The target is phosphoglycolate phosphatase from Amylibacter: MSQPKIKAVLFDKDGTLFDFNATWAAWCKNVISLLAPDDLPRQIRLGKSCGFDVETMAFETGSIIVNGTAEETVAAWLGADDALTFEMIEQIGRVEFEKLLAVPVKELVQTLQGLKSSGYALGVATNDLEENAIKQLRDAGIFEIFDFVAGCNSGFGGKPDPGMIFGFAEAVGIPANAIAMVGDSTHDLHAGDAAGCYRVGVLTGPAVRDEIEHAADIVLNDISELPAHLAI

The starting design is a 76-residue minibinder: MALLKLAAEIMGDMGSGPQLLGLYFQMYDIERRIEESDDEEERERLIERLRDLYKKIAPPEGDAEIEKAFSDYASS

Structure prediction before any mutation:
């Protein structure tokens, strides 16, 4: 028996606690609708330019908006529509981002309550700003259940650097090798590896299993499977 | 918007996707408010706040690049 029993769980936010497609497809649709109001052909062109299908609300595999830089997405929209300016894109994109109601994954509250009642310390580590994370957790009614919440501006650095994991370990008094790092991306799983965590991949983000499986100790469909897995 | 390229580079190391696009827009808005401010004290406060944010989100080895970028920005 070389690995201690798991005593704490550290979650990524986007794609782990909140469904990536349901959340960000809604944001993308709203932004495009506001950039091209009452003009479905323009909305379709804007969507295609960044790899988003406005009619099916789906991101294309390898899409610029999911897989590219912020500058690439802005350039794609500017290139697709001569009437747009950077300032229009920024203002609408930012306002819709700040208003965003993140869509919880299946059984989010039940899962977190079950883990808490079983005695696990719980935390959040995100590359988003801490204040954005806190807002989304409060909107979902789950902020109070977490013993630790860190964003990229919390003083621990950002994933794939393990700093947030070490911050969590110190805050709850549990060593990293007794922590499950749960995330939907290689950034999460690499941070977990660097810290010596048990690494749990989930499929509620944009990555497919083949993209993350090699970096994880296990891959679950979503976090609702986590209580049964950790009880073993 | 002289600092925005640096923001995009830092965020590229953090990952990709629309959640980082939103953050990119938030950082742009702070820089825009600096450029539009008529109040020298408010402007200096916003510059310091933005510098602190950049240093917090970047890896430690990036501190020199960030200090240079903000020194160049403040001089323009």
């Amino acid at each position: 028996m070389s690995q201690p029993k798991i005593k704490a769980v550290l979650f990524d936010k986007d794609g782990t606690l909140f469904d990536f497609n349901a959340t960000w497809a809604a944001w993308c649709k709203n932004v495009i609708s506001l950039l091209a109001p009452d003009d479905l052909p323009r909305q379709i062109r804007l969507g295609k330019s960044c790899g988003f299908d406005v009619e099916t609300m789906a991101f294309e595999t390898g899409s610029i908006i999911v897989n590219g830089t912020a500058e690439e997405t802005v350039a794609a929209w500017l290139g697709a529509d001569d009437a747009l300016t950077f300032e229009m894109i920024e203002q609408i994109g930012r306002v819709e981002f700040e208003k965003l109601l993140a869509v919880p994954v299946k059984e989010l509250v039940q899962t977190l309550q079950g883990l808490k009642s079983s005695g696990y310390a719980l935390g959040v580590a995100t590359n988003d700003l801490e204040e954005n994370a806190i807002k989304q957790l409060r909107d979902a009614g789950i902020f109070e259940i977490f013993d630790f919440v860190a964003g990229c501006n919390s003083g621990f650095g950002g994933k794939p650097d393990p700093g947030m994991i070490f911050g969590f370990a110190e805050a709850v008094g549990i060593p990293a090798n007794a922590i499950a790092m749960v995330g939907d991306s290689t950034h999460d799983l690499h941070a977990g590896d660097a810290a010596g965590c048990y690494r749990v991949g989930v499929l509620t983000g944009p990555a497919v299993r083949d993209e993350i499986e090699h970096a994880a100790d296990i891959v679950l469909n979503d976090i609702s499977e986590l209580p049964a897995h950790l009880a073993i | 918007m002289a600092l925005l390229k640096l923001a995009a580079e830092i965020m590229g190391d953090m990952g990709s996707g629309p959640q980082l696009l939103g953050l990119y827009f938030q950082m742009y808005d702070i820089e825009r408010r600096i450029e539009e401010s008529d109040d020298e004290e408010e402007r200096e406060r916003l510059i310091e706040r933005l510098r602190d944010l950049y240093k917090k989100i970047a890896p430690p080895e990036g501190d020199a690049e960030i200090e240079k970028a903000f020194s160049d920005y403040a001089s323009s």

The target's site includes an aromatic cluster (Phe20, Trp24, Trp27), a stretch from Ile65 to Val74, a helix face from Phe86 to Phe97, and loops around Asn127 and Cys152. All structures and outcomes here are computed, and none is measured. Each variant mutates the binder's parent sequence, the best design so far, and is compared with it.

Q: What is Q19I+F25R likely to do to binding?

A: Likely diminish it greatly, and no reliable complex is predicted. Both mutations lie in binder helix 2, where Gln19 meets target Asp14 and Trp24, and Phe25 rests against target Val74, Ile89 and Gly93. Arginine's charge probably suits that nonpolar patch poorly.

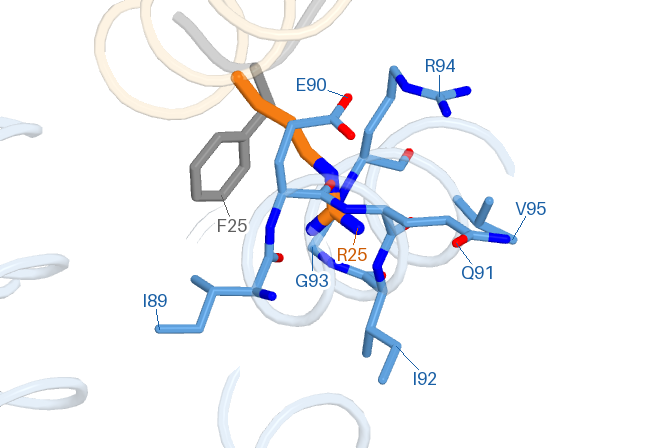
F25R overlaid on the parent's pose near target Ile89, Gly93 and Arg94, with the old side chain gray, the new one orange and target residues blue. Dashes in these pictures mark polar contacts in a single prediction; the text follows the consensus of the predictions, so the two can differ.

Q: Suppose Q19F+I57V is introduced. What happens to binding?

A: Predicted binding decreases, and the pose shifts. Binder Phe19 trades target Asp14 for Phe97, while the shorter Val57, in helix 3, loses hold of target Cys152 and Asn153. The new aromatic contact apparently cannot offset the losses.

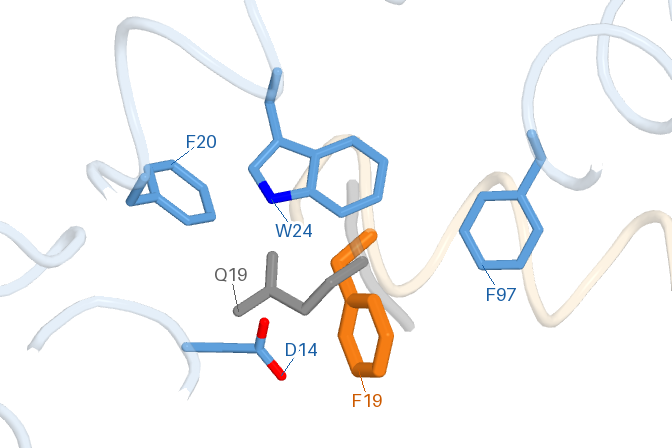
Q19F beside target Asp14, Trp24 and Phe97.

Q: Does L20M+G22M make this a weaker binder?

A: No, a stronger one by prediction, and it becomes the parent sequence. Binder Leu20 and Gly22, in helix 2, only graze the target. Met20 now packs against target Asn127, and Met22 reaches target Trp24, Trp27, Gly93 and Phe97, plausibly filling an empty aromatic pocket.

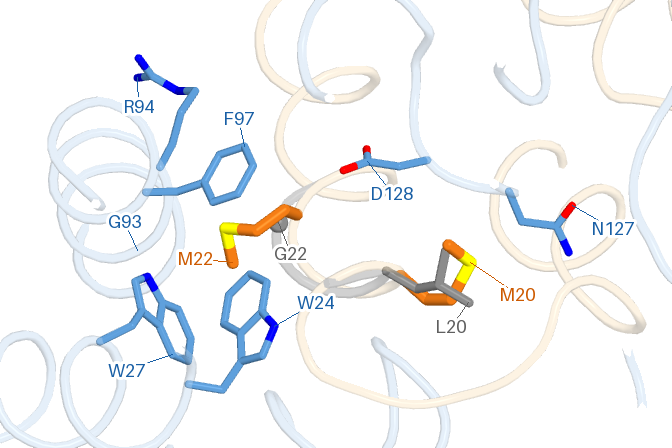
G22M and L20M with target Trp24, Trp27, Phe97 and Asn127.

Q: How, briefly, does L4R+Y28V change binding?

A: It erodes predicted binding. Binder Arg4, in helix 1, still touches target Phe86, and Val28, in helix 2, keeps target Phe86 and Glu90. Binder Tyr24 loses target Glu71, but the contacts explain little. A charge and a small side chain may cover Phe86 less well.

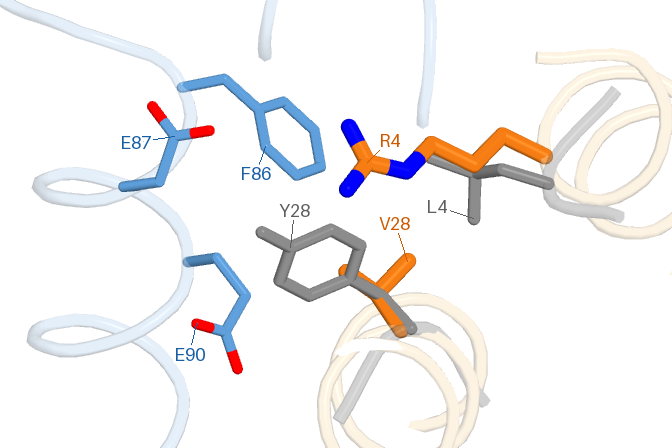
Y28V and L4R near target Phe86 and Glu90.

Q: At a best estimate, does G12S+L23I strengthen, weaken or preserve binding?

A: Strengthens, by this estimate, and both mutations join the parent sequence. Binder position 12, in helix 1, makes no lasting contact either way. Binder Ile23 keeps leucine's contact with target Leu129 and adds Asp128, suggesting a closer fit, though Ser12 may also contribute.

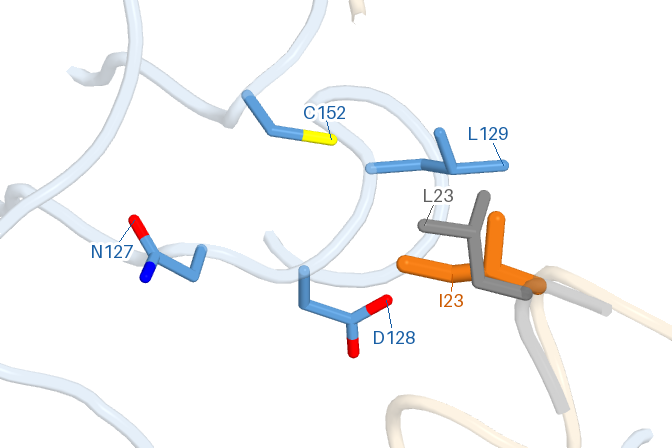
L23I beside target Asp128 and Leu129.

Q: Would P18M+M20Q disrupt binding?

A: Yes, predicted binding suffers. Binder Met18 retains proline's contacts with the target's aromatic cluster and adds a backbone hydrogen bond to target Ile65, but the polar Gln20 leaves target Asn127. The binder's loop also loses hydrogen bonds to target Val66 and Asn127, which may outweigh the new one.

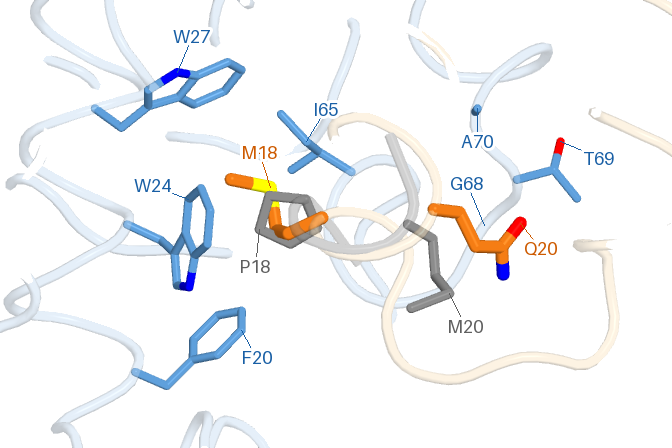
P18M and M20Q with target Phe20, Trp24, Trp27 and Ile65.

Q: What is G17A+K56E likely to do to binding?

A: Likely diminish it. Binder Gly17, in the loop before helix 2, makes a backbone hydrogen bond with target Val66 that Ala17 lacks, perhaps because the turn needs glycine's flexibility. Binder position 56 touches target Asn153 with either charge.

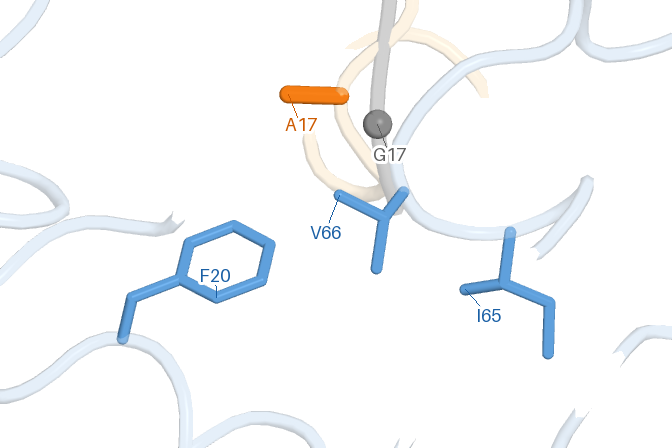
G17A beside target Ile65 and Val66.

Q: If F25Y+D29W is introduced, what happens to binding?

A: Predicted binding falls sharply, leaving no dependable pose. Binder Tyr25 would bring a hydroxyl to the largely nonpolar patch at target Val74 and Ile89, and the bulky Trp29 cannot reproduce Asp29's salt bridge with target Arg94. Either could be responsible.

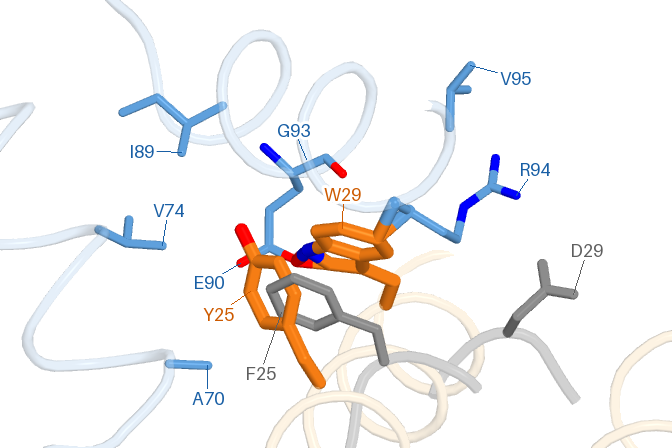
F25Y and D29W near target Val74, Ile89 and Arg94.

Q: Does L4G+F25L make this a weaker binder?

A: Yes, it is predicted to be weaker. Binder Gly4 gives up target Phe86, and Leu25 falls short of target Val74 and Ile89. Being hydrophobic is probably not enough at position 25 without phenylalanine's reach.

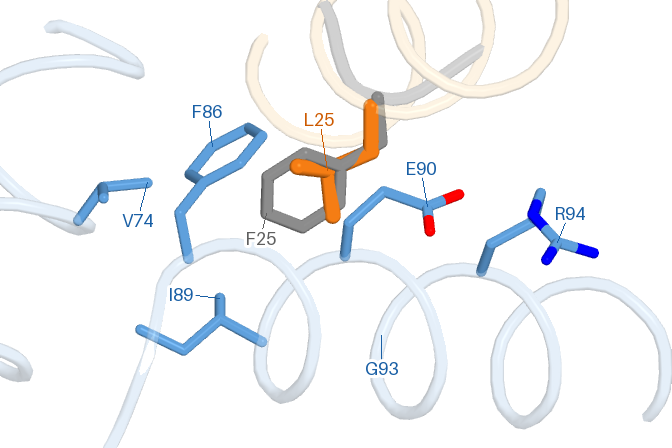
F25L with target Val74, Phe86, Ile89 and Gly93.

Q: How, does Y28P+R32K change binding?

A: It severely erodes predicted binding, and no credible pose emerges. Proline removes the binder ring that lies on target Phe86 and Glu90, and likely distorts helix 2. Binder Lys32 would simply keep a positive charge near target Arg94.

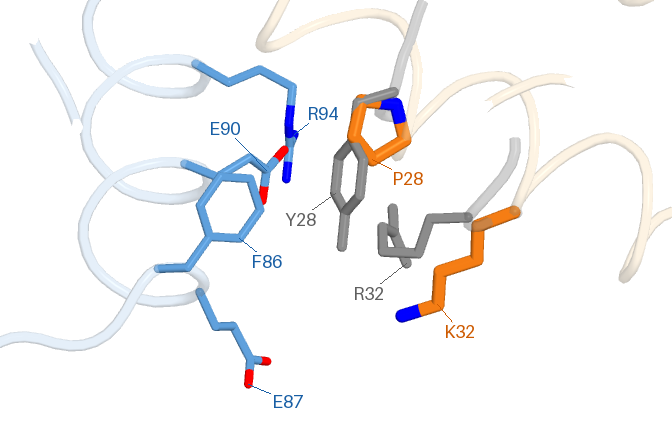
Y28P and R32K near target Phe86, Glu90 and Arg94.

Q: Is P18A+Y28Q expected to strengthen, weaken or preserve binding?

A: Weaken it greatly, by this estimate, with no well-defined complex. Binder Ala18 offers the target's aromatic cluster less surface than proline, and Gln28 offers target Phe86 no ring. Helix 2 plausibly loses two anchors at once.

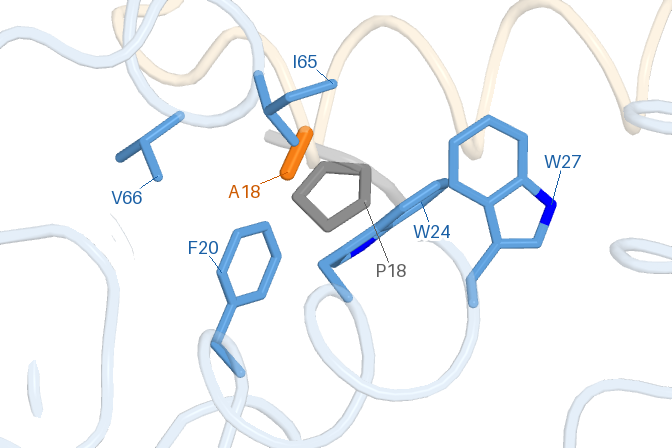
P18A beside target Phe20, Trp24, Trp27 and Ile65.

Q: Would G17T+Y28R disrupt binding?

A: Yes, modelled binding declines. Binder Thr17 hydrogen-bonds to the backbone of target Gly68 but forfeits the bond to Val66. Binder Arg28 still meets target Phe86 and Glu90, and Arg32 gains a salt bridge with the latter. These polar gains seem not to compensate, and binder Phe25 slips off target Phe86.

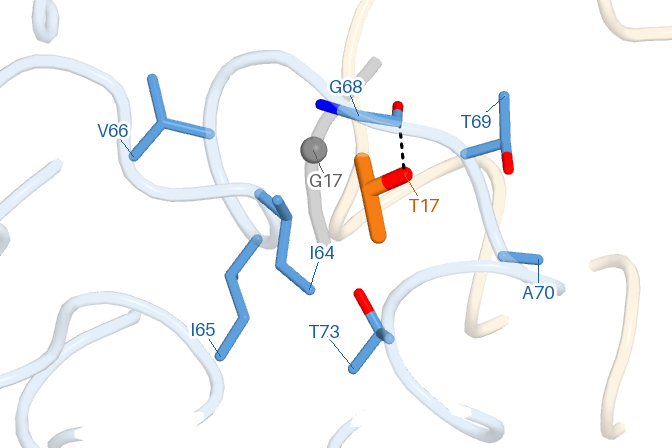
G17T near target Ile65, Val66 and Gly68.

Q: What is M20N+M22K likely to do to binding?

A: Likely diminish it. Binder Asn20 loses target Asn127. Binder Lys22 forms a salt bridge with target Asp128, but abandons target Trp24 and Trp27 and approaches the like-charged target Lys13. The pocket appears to prefer a nonpolar occupant.

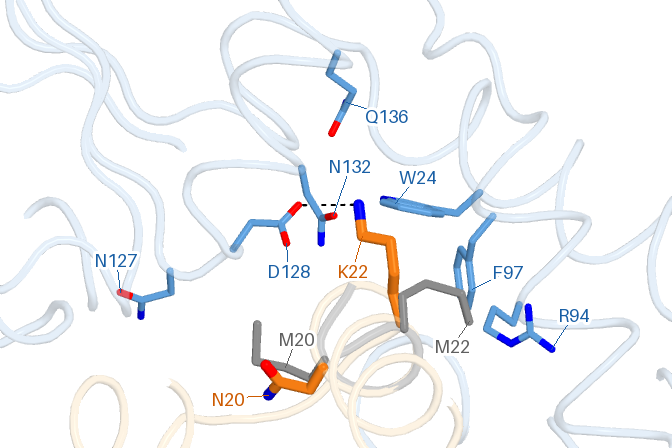
M22K and M20N with target Trp24, Phe97, Asn127 and Asp128.

Q: Suppose A8E+I57S is introduced. What happens to binding?

A: Predicted binding drops steeply. Binder Glu8, in helix 1, places a negative charge against target Glu71, where alanine sits in the parent, and Ser57 merely brushes target Cys152. Repulsion and lost packing probably combine, and binder Leu4 and Phe25 both leave target Phe86.

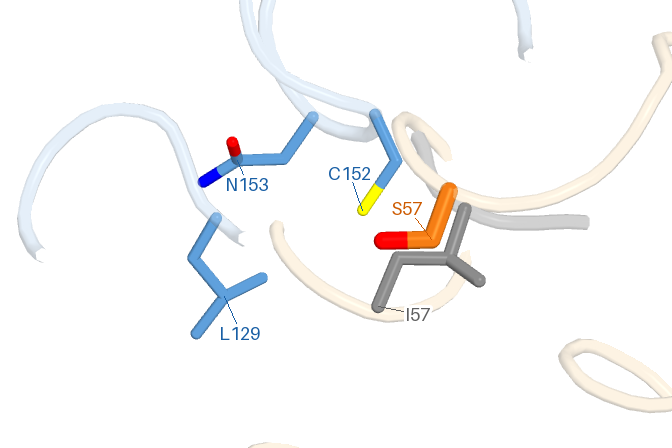
I57S near target Cys152 and Asn153.

Q: Does G17S+I23L make this a weaker binder?

A: Yes, weaker in the prediction. Binder Ser17 hydrogen-bonds to the target backbone at Ile64, Ile65 and Gly68 but, like alanine and threonine, loses the bond to Val66. Binder Leu23 gives up target Asp128. Either loss could account for the decline.

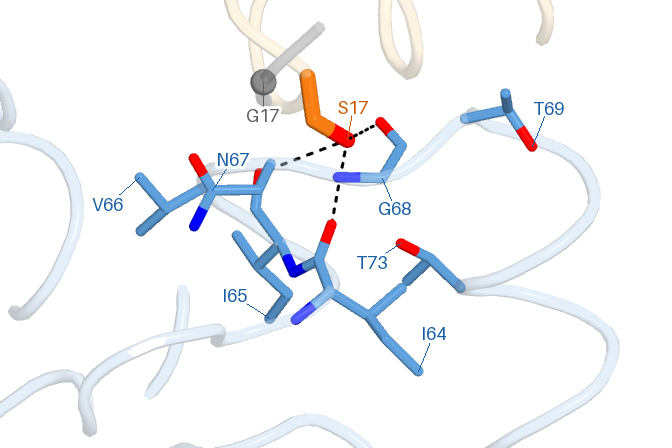
G17S with target Ile64, Ile65, Val66 and Gly68.

Q: How, briefly, does Q26H+D29H change binding?

A: It leaves predicted binding about as is, and the parent sequence stays. Binder His26 exchanges a hydrogen bond to target Asn132 for packing on Leu129. Binder His29 replaces the salt bridge to target Arg94 with a hydrogen bond and removes a negative charge near target Glu90. These trades may roughly cancel.

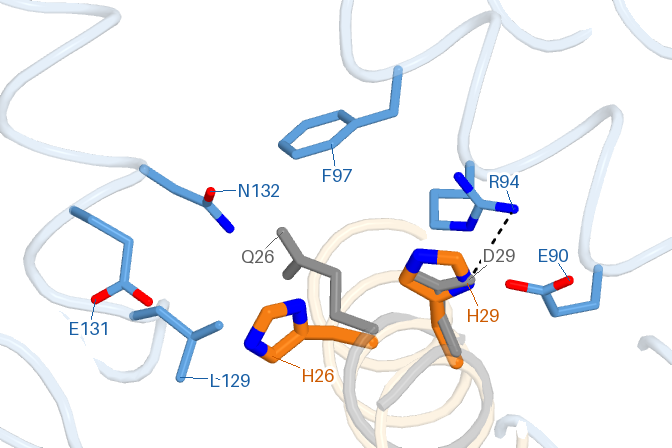
D29H and Q26H near target Glu90, Arg94, Leu129 and Asn132.

The best design overall carries G12S+L20M+G22M+L23I and is predicted to bind better than the starting design, with a confidently modelled interface: MALLKLAAEIMSDMGSGPQMLMIYFQMYDIERRIEESDDEEERERLIERLRDLYKKIAPPEGDAEIEKAFSDYASS

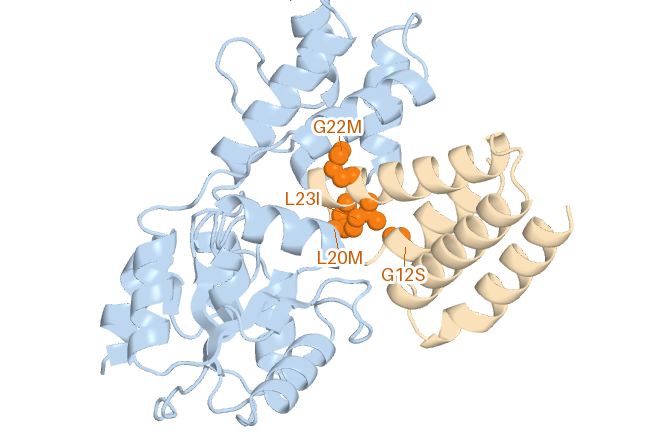
The final complex, with the target pale blue, the binder pale orange and side chains that differ from the start as orange spheres.

Because mutations come in pairs, each position's preference is an inference. The predictions favor a binder whose helix 2 presents well-fitted hydrophobic side chains: Pro18 and Met22 toward the target's tryptophans, Phe25 toward target Val74 and Ile89, and Tyr28 over target Phe86. They also favor binder Met20 and Ile23 along the target's Asn127 loop, and Gly17 for its backbone bond to target Val66. On the flanking helices, binder Leu4, Ala8 and Ile57 appear worth keeping, while positions 26 and 29 tolerate histidine together.

The predictions disfavor shrinking the hydrophobic anchors or making them polar, adding a side chain at binder position 17, placing proline in the middle of helix 2, and setting an acid against target Glu71. Extra hydrogen bonds and salt bridges do not appear to make up for lost packing.